# Substitutions in a minibinder against Armatimonas FMN reductase

Target, FMN reductase from Armatimonas (possibly a single domain): MRHVTLIATSLDTSSKSQLLARHAATLLAERGIAHTLLDLRDSPELAEPLKQATHVIFAVPIYNYDVNAAAKQVIEDHGDALEGKTVGFLCQAGGQRSYMSILSFANALMLDFRCWIVPRFVYATGNDFDGDTPGENIRHRVAELVDSLLKGTP

Starting minibinder, 65 residues: GKEELREELMKFFLFQLQMGVDDEEYFDLLMDLQRAIFEDDIEEAKRVIKELKELSEEIAEAASQ

Co-folded model of the target and the binder:
């Protein structure tokens, strides 16, 4: 049975990547898909939600042309639980120049843990938000990611 | 072998990000290539790579009009 674990990896109190994760969770609820939303700011237990998951969504801030350190720590501590999962990405950055920055993280998941990478990456910047509200364009792209994720693997 | 096929896969992931690809067939082919590599189906992987190369060329030509 499908279970989507969403991990918002930002430790920043004003995180916009968290807003993308919340929207994806709303879409999963509307589709009747079991899911767990984990916010690393709350220091949650990760082992059981990751073991339960068939699909994982990483909602990550992009800083210095890479994912934040907390995102990397998840795969270092819990990579075995990610083995063979289908993985999608919700990325948030300050500007458009960082769009390739998720690829090293995706490549590590593919090589070390044989994850299935959903090719529809969502990449949002500040212009995609009205304050703390994701705009219509980015909400649509998140929906496309969720549907692609659920179409997914064997 | 499998290492070379993986390098090709990452090139197509990079291409689709660079070009802003929004093409369901392209994404389906990327998933098919991942599957072929995972299953060690080298002939299927080569077939999918050829299709991805052709579709990539069509996308690049359209973008340069």
């Amino acid at each position: 049975m499908r279970h989507v674990t969403l991990i918002a990896t930002s430790l920043d109190t004003s995180s916009k990547s968290q807003l993308l994760a919340r929207h994806a969770a709303t879409l999963l609820a509307e589709r009747g898909i079991a899911h767990t939303l984990l916010d690393l700011r709350d220091s949650p237990e990760l082992a059981e939600p990751l073991k339960q998951a068939t699909h994982v969504i990483f909602a990550v801030p992009i800083y210095n042309y890479d994912v934040n350190a907390a995102a990397k720590q998840v795969i270092e501590d819990h990579g075995d639980a990610l083995e063979g999962k289908t993985v999608g990405f919700l990325c948030q950055a300050g500007g458009q120049r960082s769009y390739m920055s998720i690829l090293s993280f995706a490549n590590a998941l593919m090589l070390d843990f044989r994850c299935w990478i959903v090719p529809r990456f969502v990449y949002a910047t500040g212009n995609d938000f009205d304050g703390d509200t994701p705009g219509e364009n980015i909400r649509h792209r998140v929906a496309e990611l969720v549907d692609s994720l659920l179409k997914g693997t064997p | 072998g499998k290492e070379e096929l993986r390098e090709e896969l990452m090139k197509f992931f990079l291409f689709q990000l660079q070009m802003g690809v929004d093409d369901e067939e392209y994404f389906d082919l990327l998933m098919d290539l991942q599957r072929a590599i995972f299953e060690d189906d080298i002939e299927e992987a080569k077939r999918v790579i050829k299709e991805l190369k052709e579709l990539s060329e069509e996308i690049a030509e359209a973008a340069s009009q």

The target site combined a largely hydrophobic helical surface (Tyr99, Met100, Leu103, Asn107, Met110, Leu111), a loop running from Arg114 to Phe121, and a charged edge (Arg120, Glu144, Lys151). The binder's first helix lay against the helical surface and part of the loop, while its second followed the loop and reached the charged edge.

All structures and effects on binding described here were computed, and none came from an experiment. Each variant carried one binder substitution and was compared with the template, the best design up to that point.

## 1. p.Gln18Val

With p.Gln18Val in the binder's first helix, predicted affinity was about the same. Glutamine had rested against target Tyr99, whereas the shorter, branched valine only grazed Tyr99 and Met100. The original contact apparently contributed little, and the starting design remained the template.

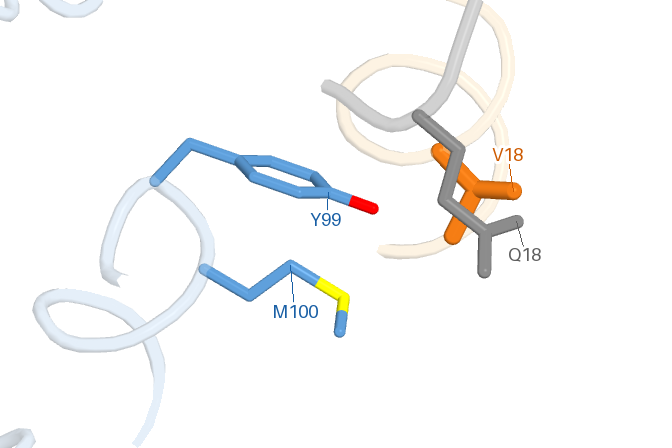
Close-up of p.Gln18Val, with the old side chain in gray, the new one in orange, and target Tyr99 and Met100 in blue. Only one of the repeated predictions is pictured each time, with dashes for its possible hydrogen bonds; only those that persist from model to model count as bonds in the text.

## 2. p.Asp28Glu

The second-helix substitution p.Asp28Glu made no appreciable difference to predicted binding. Glutamate kept the negative charge but lost aspartate's salt bridge to target Lys151, while binder Met31 gained a contact with target Gly152. Either the bridge was worth little or the new contact offset it. The template kept Asp28.

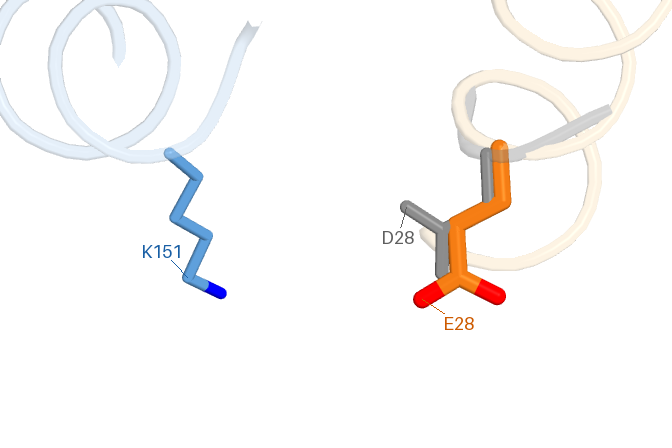
Position 28 in p.Asp28Glu, shown with target Lys151.

## 3. p.Phe38Trp

The p.Phe38Trp variant was predicted to bind about as tightly as the template. Both aromatic side chains, on the second helix, lay against target Arg114 and Trp116. There seemed to be room for the larger ring system, but it found no new partner, and Phe38 stayed.

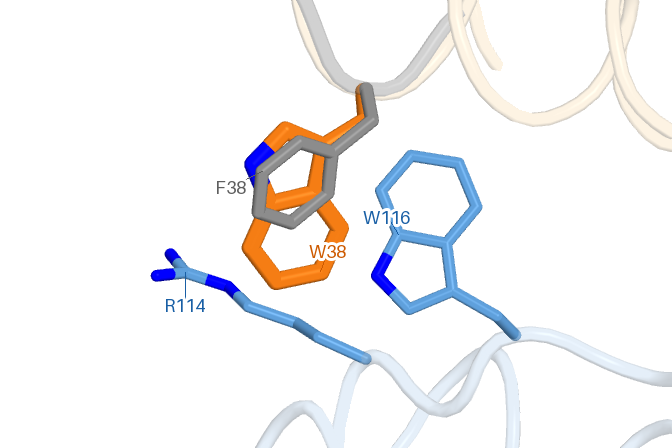
The p.Phe38Trp substitution beside target Arg114 and Trp116.

## 4. p.Gln34Leu

Predicted affinity was far lower with p.Gln34Leu, which was discarded. From the second helix, glutamine had contacted target Trp116 and Ile117 and hydrogen-bonded to the Ile117 backbone. Leucine cannot make that bond, which may explain the loss, although the variant could not be placed reliably enough to tell.

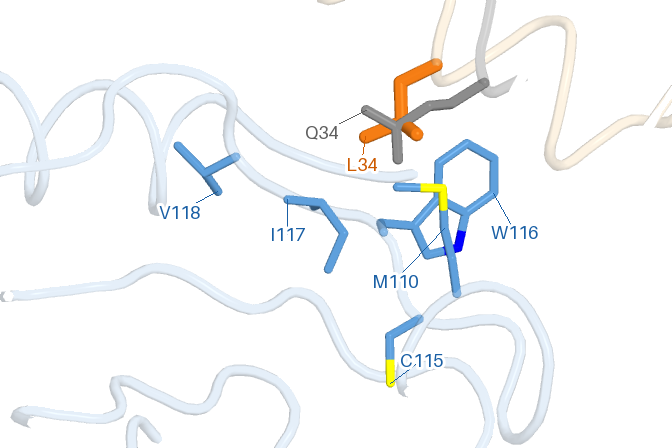
The p.Gln34Leu variant laid onto the template's pose, with target Met110 and Cys115 to Val118.

## 5. p.Leu17Phe

The binder carrying p.Leu17Phe was predicted to bind more weakly. Leucine, on the first helix, had nestled against target Tyr99, Leu103 and Phe121. Phenylalanine kept these partners and added Met100, Ile102 and a backbone hydrogen bond to Tyr99, but binder Leu14 lost touch with target Met100.

Even an unfavorable approach of binder Asp22 to target Glu144 disappeared, so the bulky ring may have shifted the helix at a cost that outweighed these gains. Leu17 was retained.

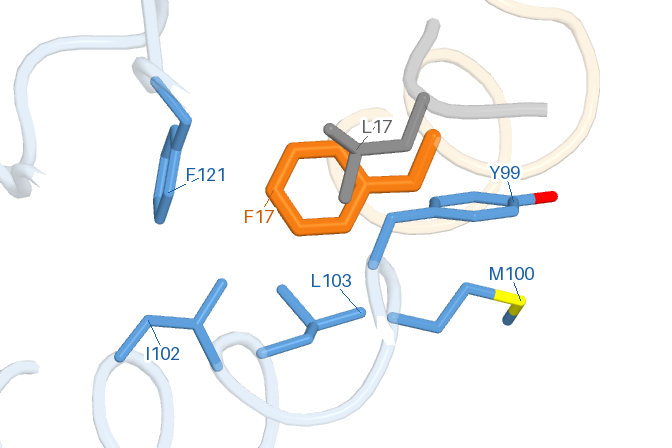
The p.Leu17Phe substitution among target Tyr99, Met100, Ile102, Leu103 and Phe121.

## 6. p.Gln34Lys

With p.Gln34Lys, the design was predicted to bind much more weakly, and the template was unchanged. No trustworthy binding arrangement emerged. Lysine can donate hydrogen bonds, but it would bring a charge next to target Trp116 and Ile117. Together with the leucine result, this suggested that the Ile117 backbone was best met by glutamine's neutral amide.

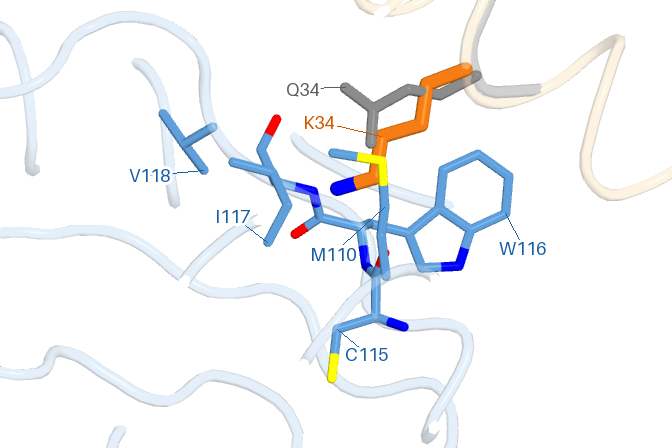
The p.Gln34Lys variant superposed on the template's pose, near target Met110 and Cys115 to Val118.

## 7. p.Gln16His

Introducing p.Gln16His into the first helix lowered predicted affinity. Histidine preserved glutamine's hydrogen bond to the backbone of target Pro119, so the contacts did not explain the decline. The rigid ring may have made that bond with poorer geometry. Gln16 stayed.

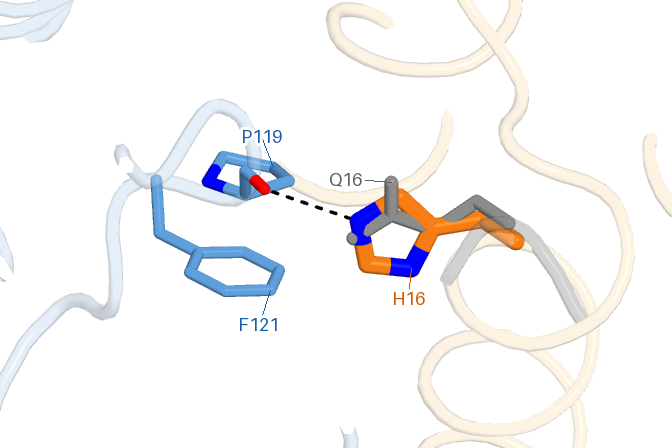
Position 16 in p.Gln16His, with target Pro119 and Phe121.

## 8. p.Glu24Tyr

The p.Glu24Tyr substitution brought a large drop in predicted affinity and was not adopted. Glutamate, early in the second helix, had formed salt bridges with target Arg120 and Lys151. A bulky neutral ring plausibly left this basic pair short of an acidic partner, though the variant's position on the target was too uncertain to confirm this.

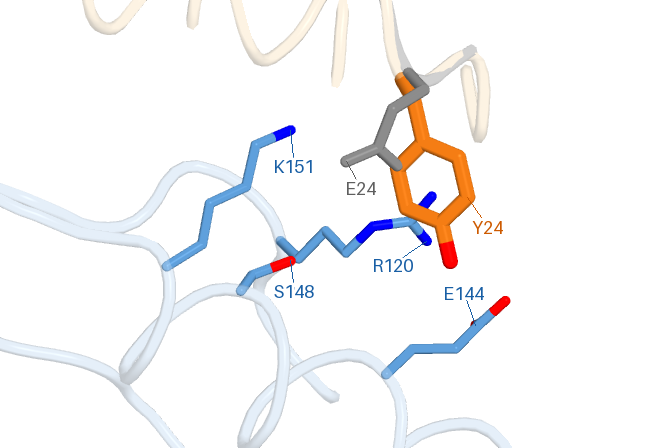
The p.Glu24Tyr variant laid onto the template's pose, with target Arg120, Glu144, Ser148 and Lys151.

## 9. p.Ala45Gly

The p.Ala45Gly variant was predicted to bind more tightly and became the template. Position 45 lay in the binder's third helix, and neither residue made a lasting contact with the target, so the interface offered no explanation. Glycine usually destabilizes helices; any benefit was presumably indirect, perhaps through a small adjustment in how the binder's helices fitted together.

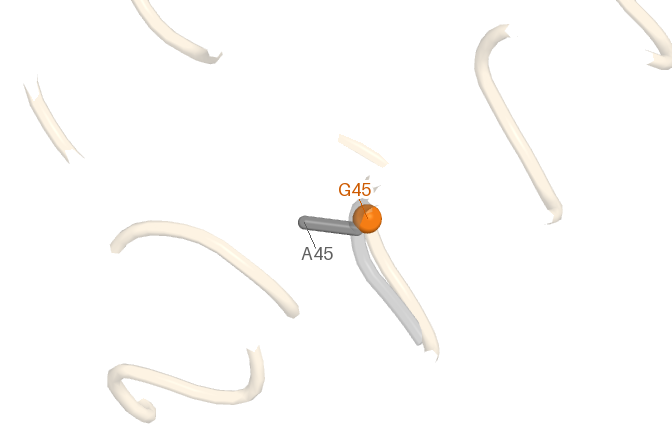
Close-up of p.Ala45Gly, with no target residue near enough to be drawn.

## 10. p.Phe13Tyr

On the Gly45 template, p.Phe13Tyr gave lower predicted affinity. Phenylalanine had projected from the first helix onto target Ile117, Pro119 and Phe121. Tyrosine kept those contacts, added Leu103 and hydrogen-bonded to the Ile117 backbone, while binder Gln34 ceased to pack against Ile117. Burying a hydroxyl in this hydrophobic spot may have cost more than the new bond returned. Phe13 was kept.

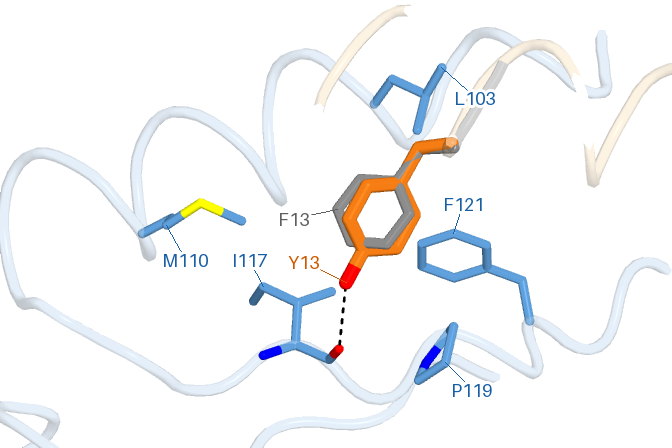
The p.Phe13Tyr substitution among target Leu103, Met110, Ile117, Pro119 and Phe121.

## 11. p.Met10Leu

Predicted binding was essentially unchanged by p.Met10Leu. In the template, this first-helix methionine touched target Asn107 and Met110; the shorter leucine reached only Asn107. The extra reach seemed dispensable, but the variant offered no advantage and was not carried forward.

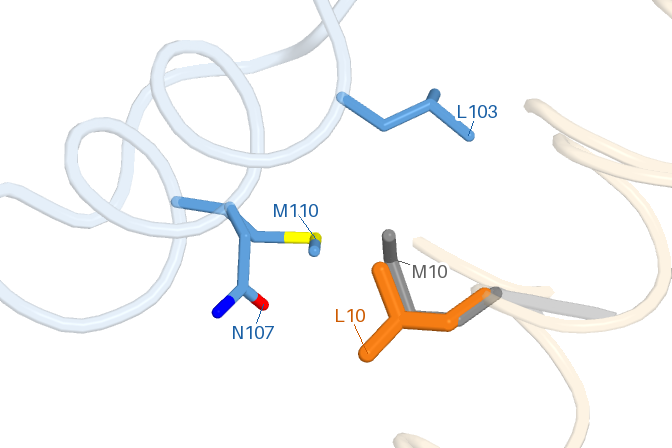
Position 10 in p.Met10Leu, with target Leu103, Asn107 and Met110.

## 12. p.Leu17Asn

The p.Leu17Asn variant had much the same predicted affinity as the template, which kept Leu17. Asparagine retained target Tyr99 and exchanged Leu103 and Phe121 for Tyr123. Elsewhere, binder Arg6 gained a hydrogen bond to target Asn107, binder Phe13 met target Leu103, and binder Gln16 settled against target Pro119.

These gains may have compensated for the lost hydrophobic packing. Set beside phenylalanine, the result suggested that position 17 tolerated polarity better than bulk.

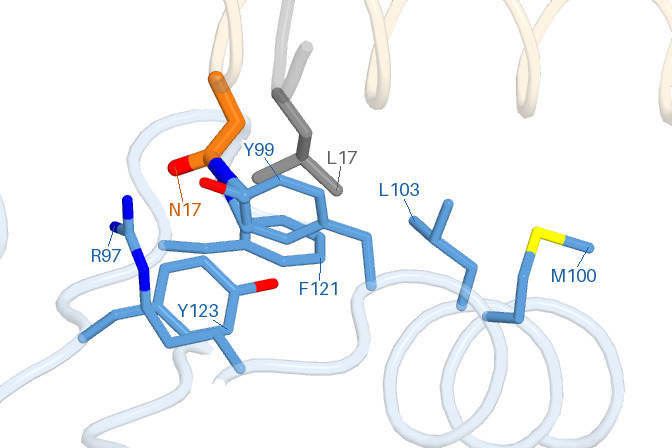
The p.Leu17Asn substitution with target residues including Tyr99, Leu103, Phe121 and Tyr123.

## 13. p.Arg35Phe

With p.Arg35Phe in the second helix, the binder was predicted to bind more weakly. Both side chains lay against target Trp116. Binder Phe13 gained target Leu103 and binder Phe38 gained a backbone hydrogen bond to target Arg114, but binder Met31 lost target Pro119. A flexible, positively charged chain may have suited the tryptophan better than a rigid ring. The substitution was dropped.

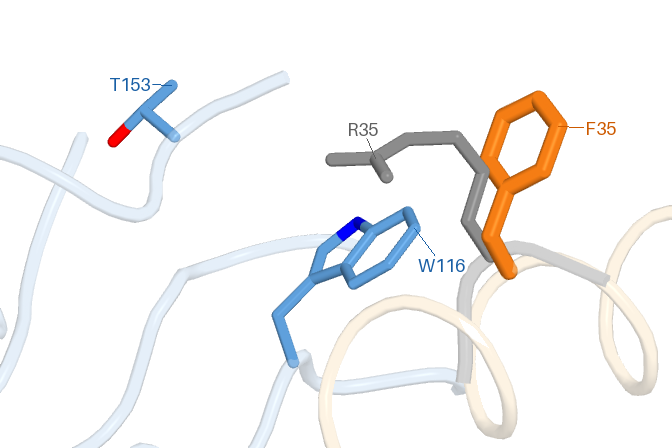
The p.Arg35Phe substitution beside target Trp116 and Thr153.

## 14. p.Phe27Glu

Predicted affinity was higher with p.Phe27Glu, and this variant became the template, carrying Gly45 with it. The second-helix phenylalanine had leaned on target Pro119 and Arg120. Glutamate kept the Pro119 contact, formed salt bridges with Arg120 and Lys151, and both touched and hydrogen-bonded to Ser148. An acid probably complemented this basic, polar patch better than a ring could.

Binder Glu24 gave up its own bridge to target Arg120. Along the first helix, binder Arg6 gained a hydrogen bond to target Asn107, and binder Phe13 and Leu14 picked up target Leu103 and Tyr99, respectively.

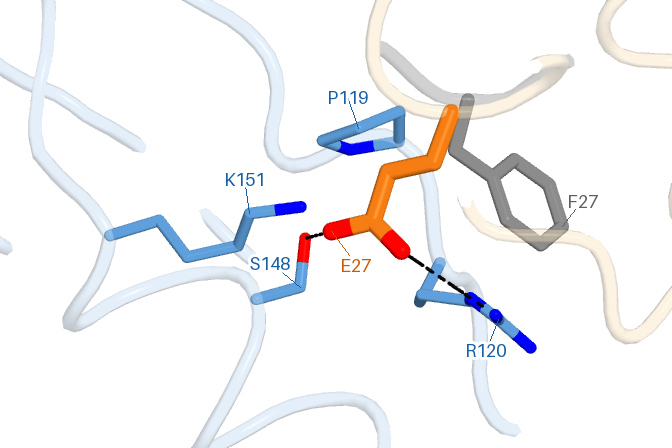
The p.Phe27Glu substitution with target Pro119, Arg120, Ser148 and Lys151.

## 15. p.Gln18Ala

On the Glu27 template, p.Gln18Ala left predicted affinity about level. Alanine scarcely reached target Tyr99, against which glutamine had rested. As with valine, weakening this contact appeared to cost little, and the template did not change.

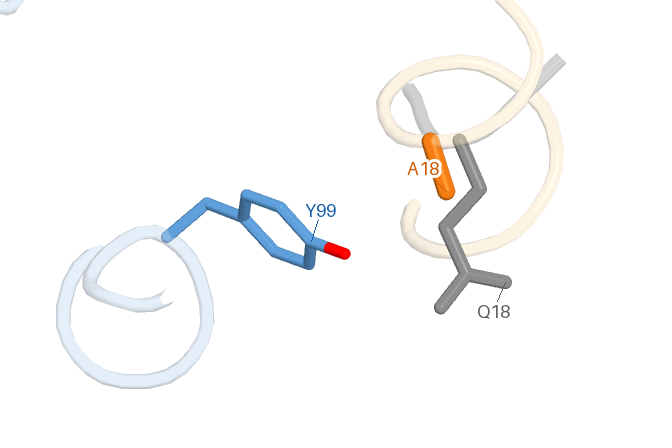
Position 18 in p.Gln18Ala, next to target Tyr99.

## 16. p.Arg35Lys

The binder with p.Arg35Lys was predicted to bind more tightly and took over as the template. Lysine preserved arginine's positive charge and its contact with target Trp116, and also reached Pro154. Binder Met31 gained target Thr153. The slimmer side chain may have let the second helix fit more closely against the end of the target chain.

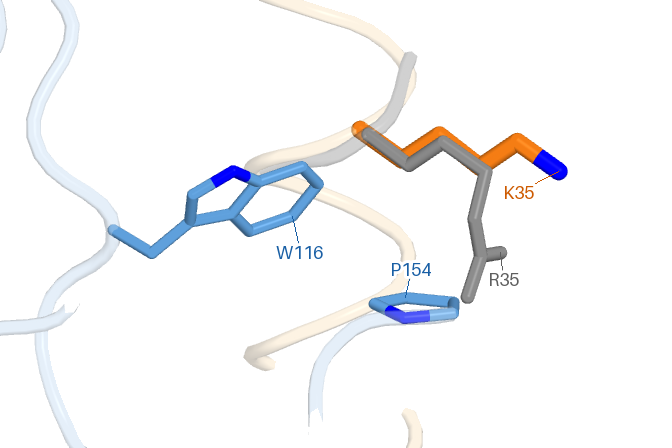
The p.Arg35Lys substitution with target Trp116 and Pro154.

## 17. p.Leu9Arg

The p.Leu9Arg substitution lowered predicted affinity sharply and was set aside. Leucine, on the first helix, had made a hydrophobic contact with target Met110. A long, charged side chain probably fitted poorly there, but the modelled complex was too unreliable to show how.

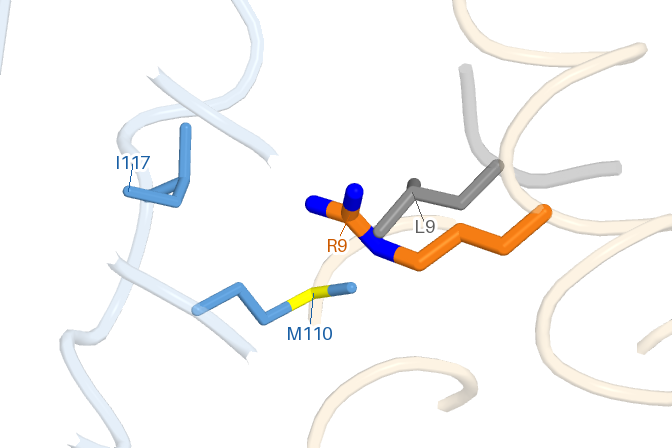
The p.Leu9Arg variant superposed on the template's pose, with target Met110 and Ile117.

## 18. p.Phe13Tyr

Made again on the template bearing Glu27, Lys35 and Gly45, p.Phe13Tyr was predicted to bind more weakly. Both rings contacted target Leu103, Ile117, Pro119 and Phe121, and tyrosine again hydrogen-bonded to the Ile117 backbone. No contact was lost elsewhere this time, which pointed to the hydroxyl itself as the likely liability. Phe13 remained.

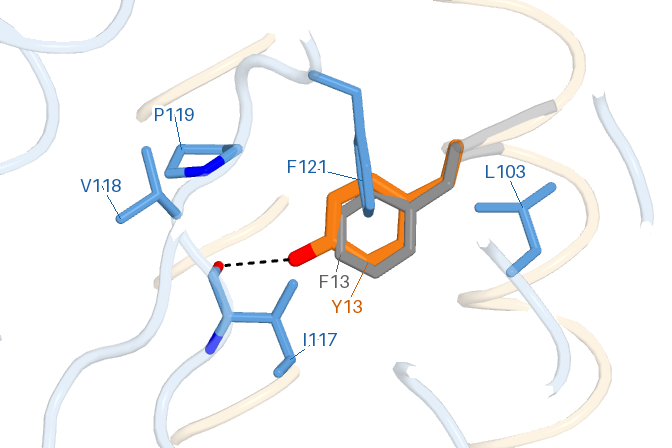
The p.Phe13Tyr substitution among target Leu103, Ile117, Val118, Pro119 and Phe121.

## 19. p.Gln18Gly

Removing a side chain altogether with p.Gln18Gly had no clear effect on predicted affinity. Glutamine's contact with target Tyr99 dwindled to a marginal one, as it had with valine and alanine. Position 18 thus appeared peripheral, and the template kept glutamine.

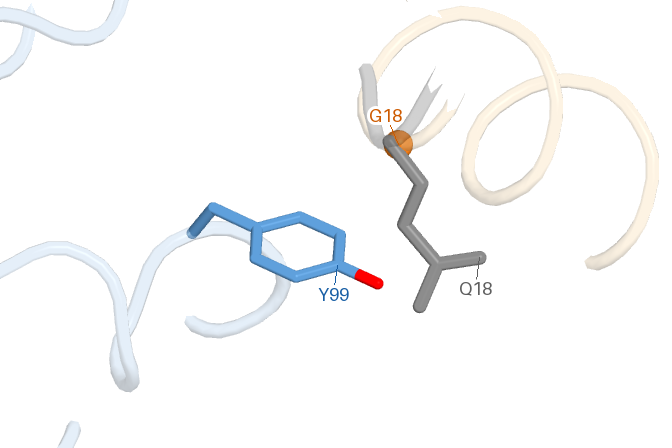
Position 18 in p.Gln18Gly, shown with target Tyr99.

## Final design and what the predictions favored

The best design combined p.Phe27Glu, p.Arg35Lys and p.Ala45Gly. It was predicted to bind far more tightly than the starting design, and its interface was modelled with confidence.

Final sequence: GKEELREELMKFFLFQLQMGVDDEEYEDLLMDLQKAIFEDDIEEGKRVIKELKELSEEIAEAASQ

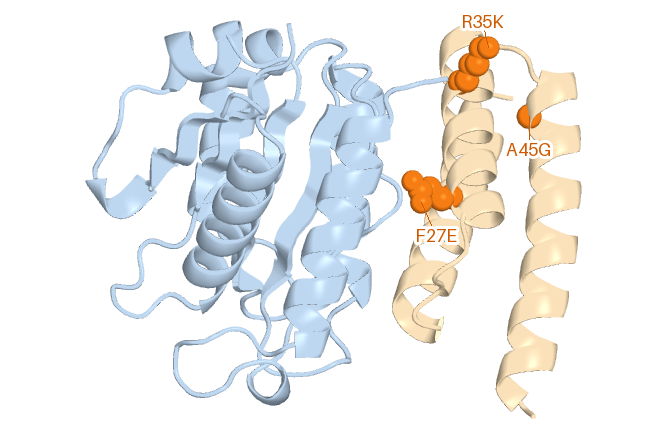
The whole final complex, with the target in pale blue, the binder in pale orange, and side chains that differ from the start as orange spheres.

The predictions favored hydrophobic side chains at two first-helix positions: Leu9 against target Met110, and Phe13 against target Leu103, Ile117, Pro119 and Phe121. The target's loop backbone was best met by neutral amides, with binder Gln34 bonding to Ile117 and binder Gln16 to Pro119.

Target Arg120 and Lys151 favored acidic partners. Binder Glu24 appeared important while Phe27 was present, and Glu27 supplied both salt bridges in the final design. Beside target Trp116, lysine at binder position 35 did better than arginine, and phenylalanine did worse. Binder positions 10, 18, 28 and 38 tolerated the substitutions tried, while the predicted gain from Gly45 remained unexplained.

The computed results argued against arginine at binder position 9, a hydroxyl on the ring at 13, histidine at 16, aromatic residues at 17, 24 or 35, and leucine or lysine in place of Gln34.